# Side-chain swaps in a minibinder against a bacterial DUF1937 protein

The binder covers a surface of a bacterial DUF1937 domain-containing protein where strands and neighboring helices present aromatic and aliphatic side chains, bordered by charged ones. It is a minibinder of 68 residues, arranged in three helices.

Target sequence: MCGDQRIYLASPYSSDEQTVREYRYRIALKFTSAHLTHGRAIFSPIVNGVSLSGTRDHLWGFVHWKDYDLSFLQHWATELWVLCLGGWDESEGVLTEIKEAQELGLHVYFLEEADV

Starting binder sequence: MNWEIFMADPEVRRHARRLFELLEELIEAKASGSGDSKRRQRSIRALMRAEQRRLREAKRRALEAARQ

The two are predicted to dock like this:
């Protein structure tokens, strides 16, 4: 892993359309995997949460994902990367994470699918 | 990956800063709940899309400059 860089990857997920959710998950996974392969400490709440939600019928419905995800931003991350997939600026999760990163004084970077 | 080149480039940083400032305005507009909130959000998002295009072009130029 690179020295002190610890990346929180903010990206959209929720949609009425399953195909949009699947696409958003796939790109977040590709992005996270690519950077992990290059030794970067990167955390995607989307990759983590979606993967865990698919492993058990009912236990993950109890998890308060907002607080869980934000704890990584608040106590682990040194910077926020925003993956600007279509609709990213309408995602309450992404906007909450951006606001929190601003309050924490974290560097914020904007990336697009082509930057993967 | 090219993020180090992007973070070092002054034009990439300038457009990223402008996009971040527009996001702050967007967040405030959403929180206000005023009668004009939807119209203001649409206006801010249009400006954000313009900055995203400029940021994308600045990234392309930064990568080209780094090669030569």
């Amino acid at each position: 892993m690179c020295g002190d860089q610890r990346i929180y990857l903010a990206s959209p997920y929720s949609s009425d359309e399953q195909t949009v959710r699947e696409y958003r998950y796939r790109i977040a996974l590709k992005f996270t995997s690519a950077h992990l392969t290059h030794g970067r400490a990167i955390f995607s709440p989307i990759v983590n949460g979606v993967s865990l939600s698919g492993t058990r019928d009912h236990l993950w419905g109890f998890v308060h994902w907002k607080d869980y995800d934000l704890s990584f931003l608040q106590h682990w991350a040194t910077e926020l990367w925003v993956l600007c997939l279509g609709g990213w600026d309408e995602s309450e999760g992404v906007l909450t994470e951006i606001k929190e990163a601003q309050e924490l004084g974290l560097h914020v970077y904007f990336l697009e699918e082509a930057d993967v | 990956m090219n993020w180090e080149i992007f973070m070092a480039d002054p034009e990439v940083r300038r457009h990223a800063r402008r996009l971040f400032e527009l996001l702050e305005e967007l967040i405030e507009a959403k929180a206000s709940g005023s009668g004009d909130s939807k119209r203001r959000q649409r206006s801010i998002r249009a400006l954000m899309r313009a900055e995203q295009r400029r940021l994308r072009e600045a990234k392309r130029r930064a990568l080209e400059a780094a090669r030569q």

The binder's first helix lies against target Trp81 and Tyr109. Its second crosses target Phe110 and the helix bearing Leu95, Ile98 and Gln102, while its third runs past target Trp88, Asp89, Glu112 and Asp115.

All structures and outcomes here are computed predictions about the interface, not measurements. Each variant is compared with the parent sequence, meaning the best design up to that point, and every swap is made in the binder.

## Lys59Met

Lys59, in the third helix, hydrogen-bonds to the backbone of target Phe110 and rests against target Asp115, forming a salt bridge. With methionine in its place, the modelled interaction gets much weaker, and the binder cannot be placed reliably. Methionine has a similar reach but neither a charge nor a side-chain hydrogen-bond donor, so the loss of lysine's amino group is the likely cause.

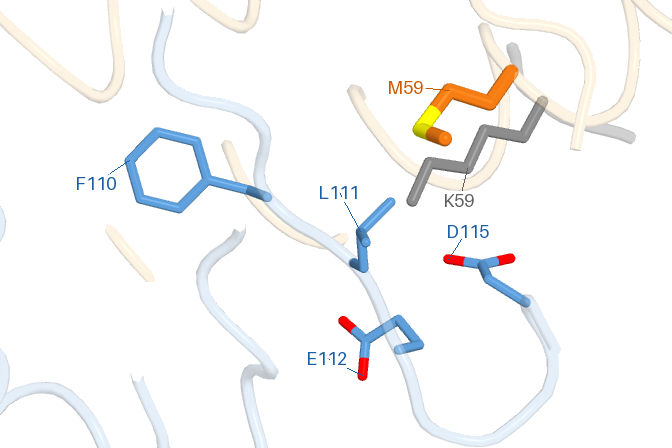
Lys59Met, with the old side chain in gray, the new one in orange, and target Phe110, Leu111, Glu112 and Asp115 in blue. Only one of the repeated predictions is pictured each time, with dashes for its possible hydrogen bonds; the text counts only contacts that most of the models share.

## Met48Asn

Met48, also in the third helix, lies against target Trp88 and Asp89. The swap to asparagine is computed to be highly unfavorable, leaving no well-defined complex. A short, polar amide probably cannot cover the tryptophan ring as flexible methionine does, and asparagine is also less suited to a helix.

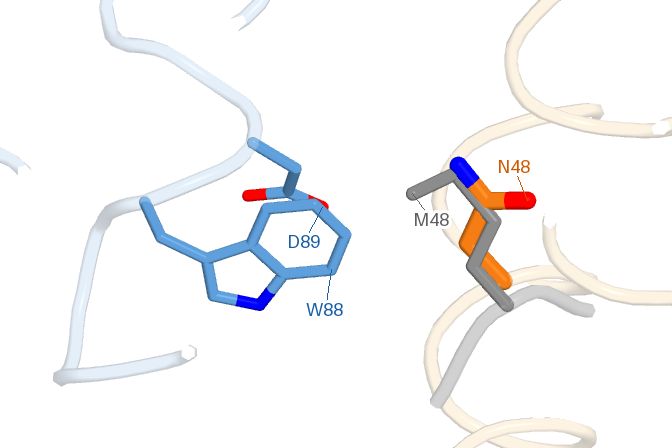
Met48Asn beside target Trp88 and Asp89.

## Trp3Ser and Leu19Val

Trp3 in the first helix touches target Trp81, and Leu19 in the second touches target Phe110. Changing them to serine and valine gives a far poorer predicted binder, with no dependable bound arrangement. Both swaps shrink a side chain that meets an aromatic ring, but their effects cannot be separated.

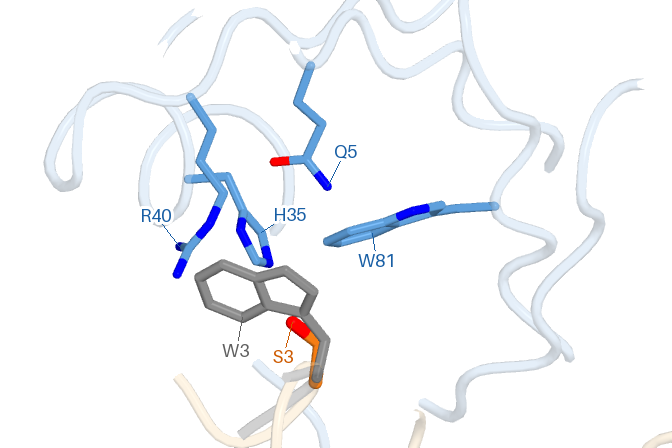
Trp3Ser with target Gln5, His35, Arg40 and Trp81.

## Trp3Leu and Lys59Ser

Here leucine replaces Trp3 against target Trp81, while serine replaces Lys59, the link to target Phe110 and Asp115. The pair is expected to reduce affinity sharply, and the binder's position becomes uncertain. Losing the lysine could be enough, given the result with Lys59Met, so this variant says little about leucine.

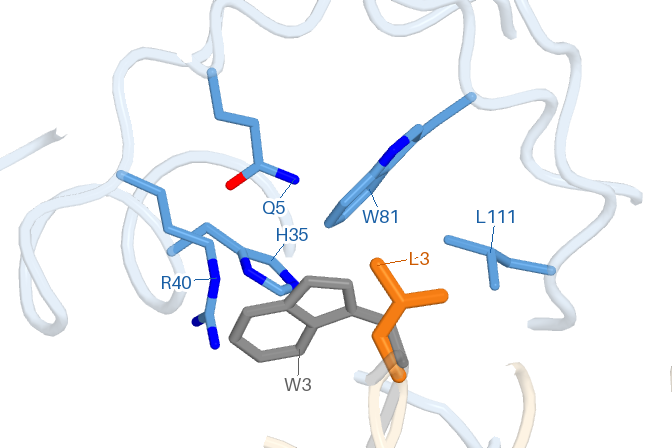
Trp3Leu among target Gln5, His35, Arg40, Trp81 and Leu111.

## Arg45Pro

Arg45, in the third helix, holds target Asp89 through a salt bridge and a hydrogen bond to its backbone. Proline here makes the modelled interaction far weaker, and no convincing complex emerges. Proline cannot supply either bond and tends to disrupt helices, so both chemistry and shape may suffer.

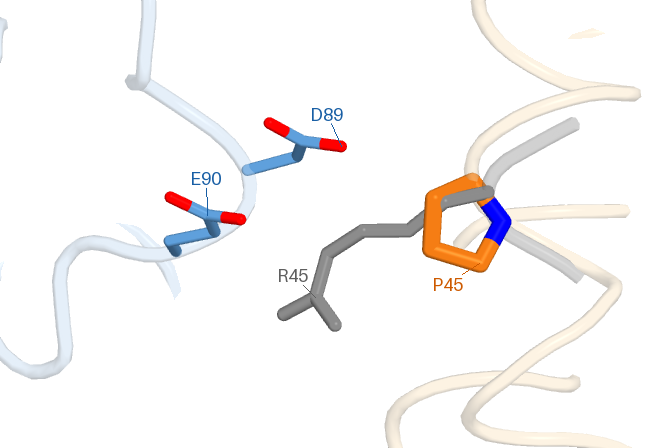
Arg45Pro near target Asp89 and Glu90.

## Phe20Gln

From the second helix, Phe20 contacts target Ile98, Gln102, Val108 and Phe110. Swapping it for glutamine leaves predicted affinity about the same, and the parent sequence is kept. Glutamine still reaches target Val108 and Phe110, which suggests that an aromatic ring is not essential here.

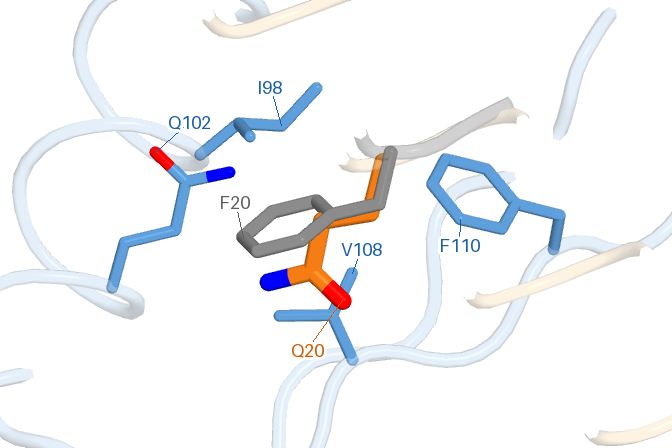
Phe20Gln with target Ile98, Gln102, Val108 and Phe110.

## Trp3Gln

This variant changes only Trp3, the neighbor of target Trp81, to glutamine. It is a better predicted binder and becomes the parent sequence. Gln3 keeps the contact with target Trp81, while binder Phe20 loses its contact with target Ile98. The contacts do not explain the gain, though a smaller, polar side chain may fit this edge of the interface more easily.

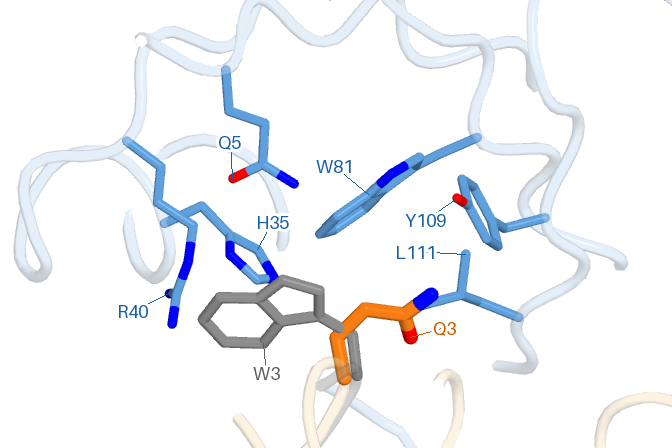
Trp3Gln with target Gln5, His35, Arg40, Trp81, Tyr109 and Leu111.

## Gln3Leu and Ala16Leu

Gln3 rests on target Trp81, and Ala16 in the second helix only grazes target Phe110. Leucine at both positions is computed to be strongly unfavorable.

Leu3 contacts target Trp81 and Tyr109, Leu16 settles against target Phe110, and further contacts appear elsewhere. However, binder Glu24 loses its hydrogen bond to target Gln102, and binder Met48 and Lys59 lose packing against target Asp89 and Asp115, respectively. The leucines may shift the binder at the expense of existing interactions.

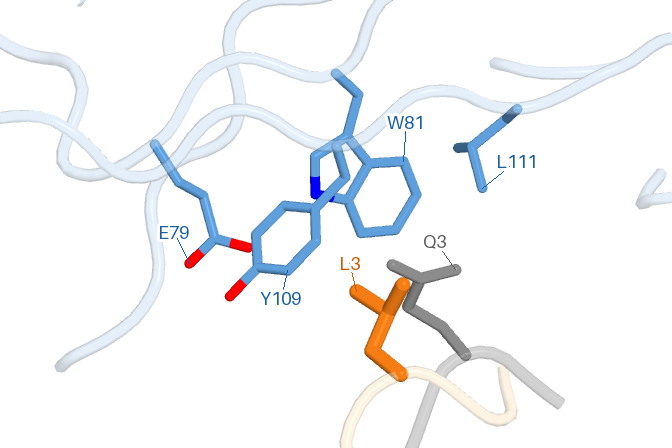
Gln3Leu beside target Glu79, Trp81, Tyr109 and Leu111.

## Ile27Met and Arg45Val

In the current parent sequence, Ile27 of the second helix brushes target Leu95, and Arg45 bonds to target Asp89. Introducing methionine and valine, respectively, is expected to reduce affinity. Met27 only skims target Leu95, Lys99 and Gln102, and Val45 hardly reaches target Asp89. The missing salt bridge and hydrogen bond are a plausible cause, although methionine may contribute.

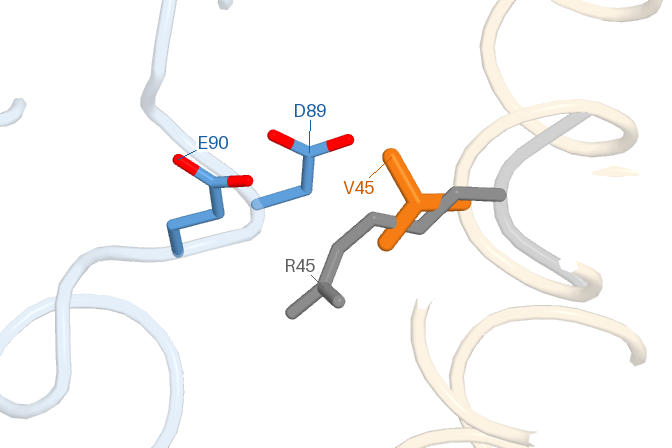
Arg45Val near target Asp89 and Glu90.

## Leu19Glu

Leu19 makes a nonpolar contact with target Phe110. When it becomes glutamate, the modelled interaction gets much weaker, with no reliable placement of the binder. Pressing a carboxylate against a phenyl ring probably strips water from the charge without offering it a partner.

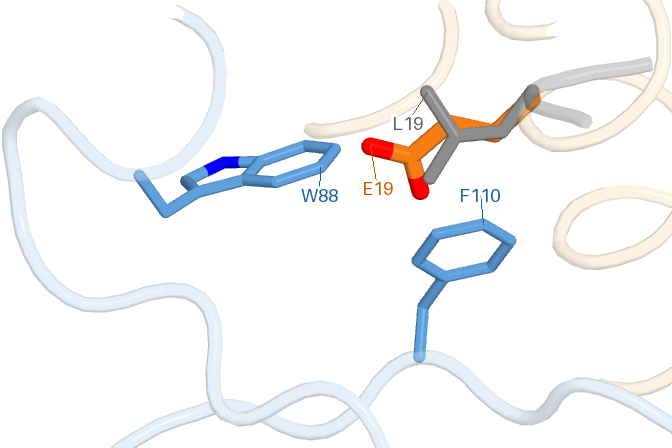
Leu19Glu with target Trp88 and Phe110.

## Leu19Ile and Leu26Phe

Isoleucine replaces Leu19 against target Phe110, and phenylalanine replaces Leu26, a second-helix residue in marginal contact with target Asp89. The result is a much poorer predicted binder whose bound position is unresolved. Isoleucine branches closer to the backbone and phenylalanine adds bulk, so either could spoil the fit despite being hydrophobic.

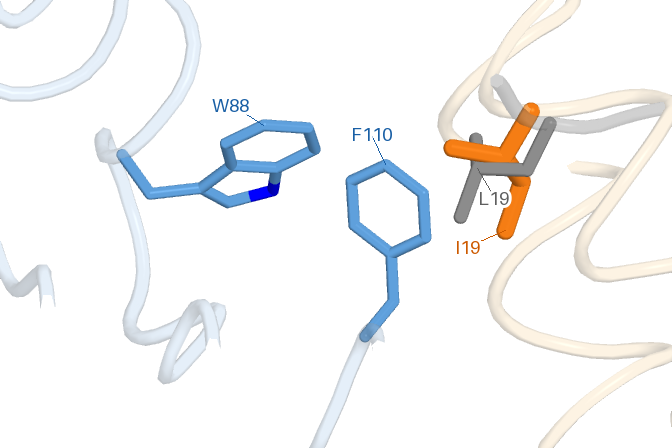
Leu19Ile with target Trp88 and Phe110.

## Met7Phe and Arg56Lys

Met7 in the first helix lies on target Tyr109, and Arg56 in the third forms a salt bridge with target Glu112. Exchanging them for phenylalanine and lysine is computed to be unfavorable. Phe7 touches both Trp81 and Tyr109 of the target, but Lys56 finds no lasting partner. Lysine keeps the charge yet may lack the reach of arginine, although neither swap is tested alone.

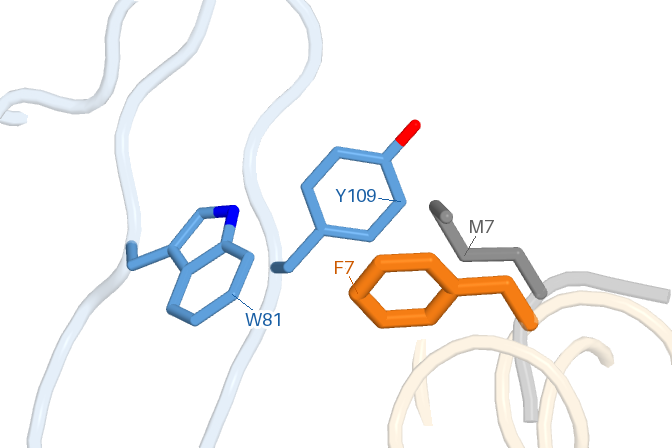
Met7Phe beside target Trp81 and Tyr109.

## Phe20Tyr and Arg45Glu

Phe20, which now touches target Gln102, Val108 and Phe110, becomes tyrosine, and Arg45, paired with target Asp89, becomes glutamate. Together the swaps are expected to reduce affinity greatly. Tyr20 keeps the same neighbors, whereas Glu45 brings a negative charge close to target Asp89 and Glu90. Repulsion is the likelier explanation, in keeping with the other variants that remove Arg45.

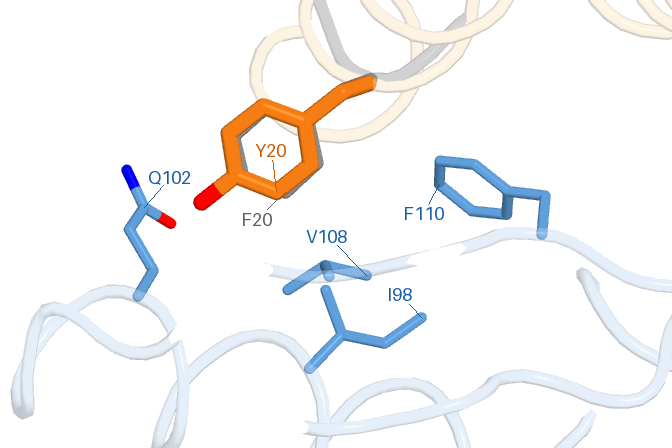
Phe20Tyr with target Ile98, Gln102, Val108 and Phe110.

## Ala16Glu and Glu24Lys

In the second helix, Ala16 scarcely meets target Phe110, while Glu24 touches and hydrogen-bonds to target Gln102. With glutamate at 16 and lysine at 24, the modelled interaction gets much stronger, and both swaps enter the parent sequence.

Glu16 lies along target Tyr109 and Phe110 and hydrogen-bonds to the latter's backbone. Lys24 touches target Gln102 without the former bond. Binder Arg13, Phe20 and Ile27 also gain packing against target Tyr109, Ile98 and Leu95, respectively. The whole helix seems to sit more snugly, though either swap could be responsible.

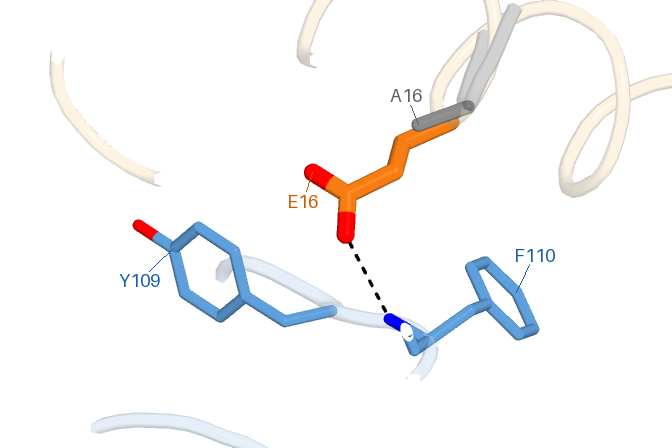
Ala16Glu beside target Tyr109 and Phe110.

## Lys24Arg

Lys24, resting against target Gln102, is exchanged for arginine. The swap is computed to be roughly neutral and is not carried forward. Arginine keeps that contact, while binder Ile27 and Arg56 lose packing against target Leu95 and Glu112. The two long, basic side chains appear to serve about equally well.

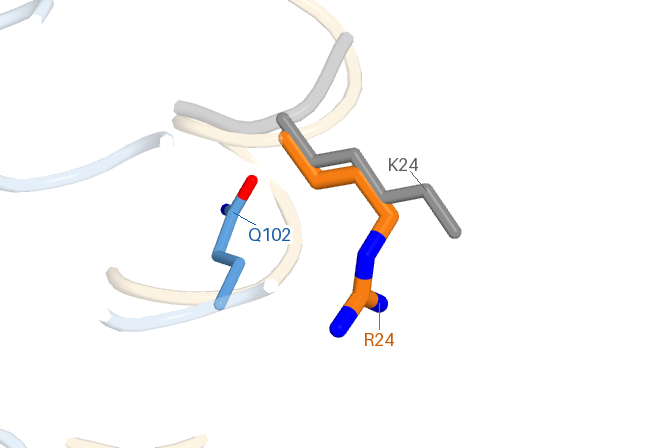
Lys24Arg next to target Gln102.

## Met1Asp and Lys24Ile

Binder Met1, in the loop at the start of the chain, now touches target His38, and Lys24 touches target Gln102. Replacing them with aspartate and isoleucine is expected to enhance affinity, and this variant becomes the parent sequence.

Asp1 stays against target His38 and adds a salt bridge to target Arg40. Ile24 contacts target Lys99 as well as Gln102, presumably along the nonpolar stems of their side chains. The gain may come from the charge pair, the packing or both.

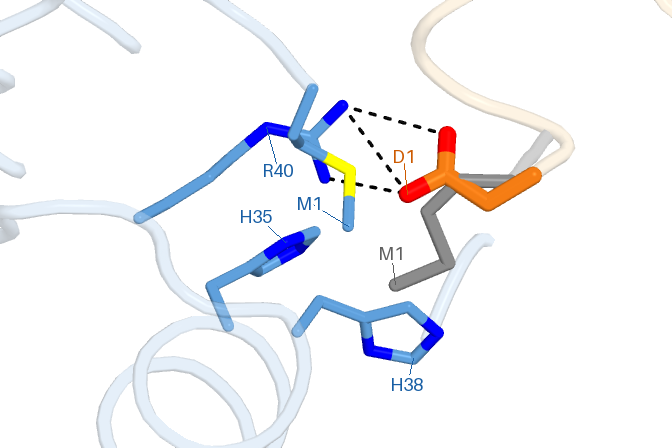
Met1Asp in the binder, with target Met1, His35, His38 and Arg40.

## Glu16Lys and Gln52Phe

Glu16 lies on target Tyr109 and Phe110 with its hydrogen bond to the backbone, and Gln52 in the third helix touches target Trp88. With lysine and phenylalanine at these positions, the design is a poorer predicted binder.

Lys16 retains the packing but loses the bond, and Phe52 contacts target Cys84 and Glu112 instead of Trp88. Binder Met48 also leaves target Trp88, and binder Arg13 loses its hold on target Val108 and Tyr109. Uncovering the tryptophan may be part of the cost, but the two swaps are not separated.

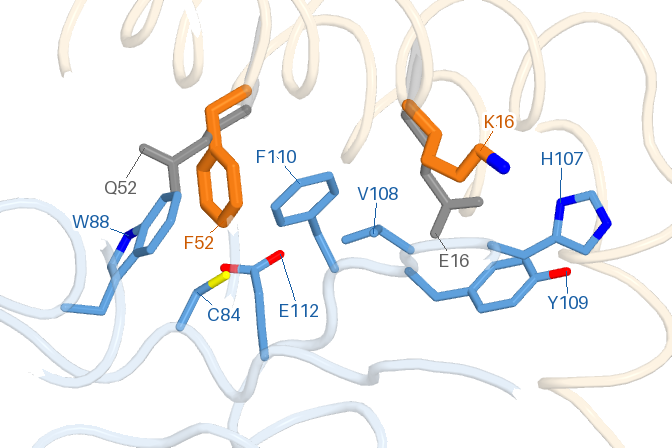
Glu16Lys and Gln52Phe with target Cys84, Trp88, His107, Val108, Tyr109, Phe110 and Glu112.

## Glu16Gly

Glycine removes the Glu16 side chain that meets target Tyr109 and bonds to the backbone of target Phe110. The modelled interaction is about as strong as before, and the parent sequence stays.

Gly16 makes only glancing contact with target Phe110. Binder Arg13 again loses its contacts with target Val108 and Tyr109, while binder Arg56 gains packing against target Glu112. The contacts do not explain why so little changes, and the result cautions against crediting the earlier gain to the Glu16 hydrogen bond alone.

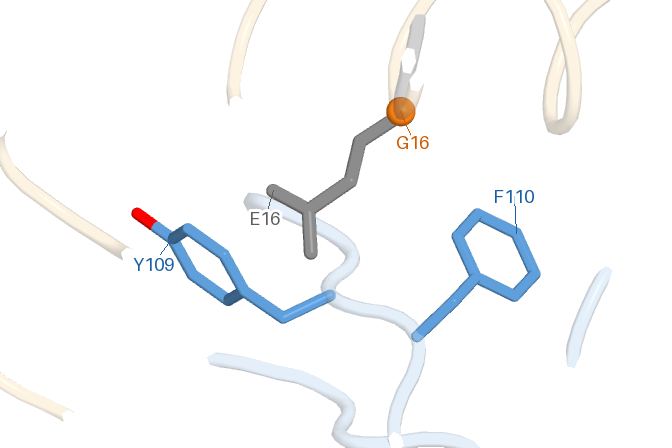
Glu16Gly beside target Tyr109 and Phe110.

## Met1Asp, Trp3Gln, Ala16Glu and Glu24Ile together

The best design of the series carries these four swaps relative to the start. It is a far better predicted binder than the starting design, and its interface is modelled with confidence.

Final binder sequence: DNQEIFMADPEVRRHERRLFELLIELIEAKASGSGDSKRRQRSIRALMRAEQRRLREAKRRALEAARQ

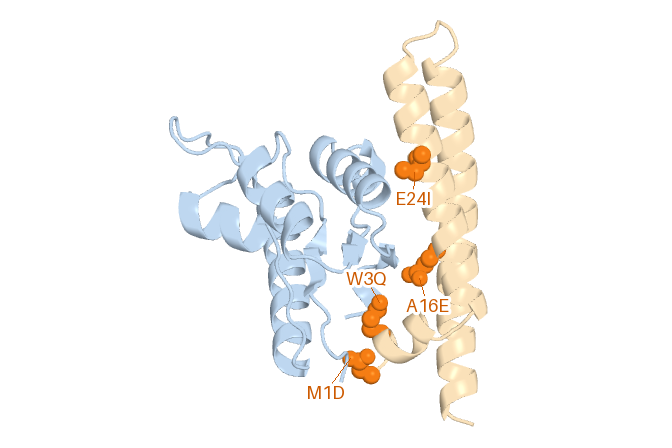
The whole final complex, with the target in pale blue, the binder in pale orange and the side chains that differ from the start as orange spheres.

## What the target wants from a binder

The predictions favor a nonpolar center flanked by matched charges. In the center, single swaps support leucine at binder position 19 against target Phe110 and methionine at 48 against target Trp88. Binder Phe20, Leu23, Ile27 and Gln52 extend the packing, although position 20 also accepts glutamine.

Along the third helix, the predictions favor basic side chains facing the target's acids: binder Arg45 and Arg49 at target Asp89, binder Arg56 at target Glu112, and binder Lys59 at target Asp115. The evidence is strongest for Arg45 and Lys59, which also hydrogen-bond to the target backbone.

Near the start of the binder, glutamine is preferred to tryptophan at position 3. Aspartate at 1, glutamate at 16 and isoleucine at 24 belong to favorable pairs of swaps, but none is shown to help alone, and position 16 tolerates glycine.

The predictions argue against a negative charge at binder position 19, a short polar residue at 48, proline at 45 and loss of the charge at 59. Paired swaps also warn against an acid facing target Asp89, and against assuming that extra hydrophobic contact or a conservative replacement will improve the fit.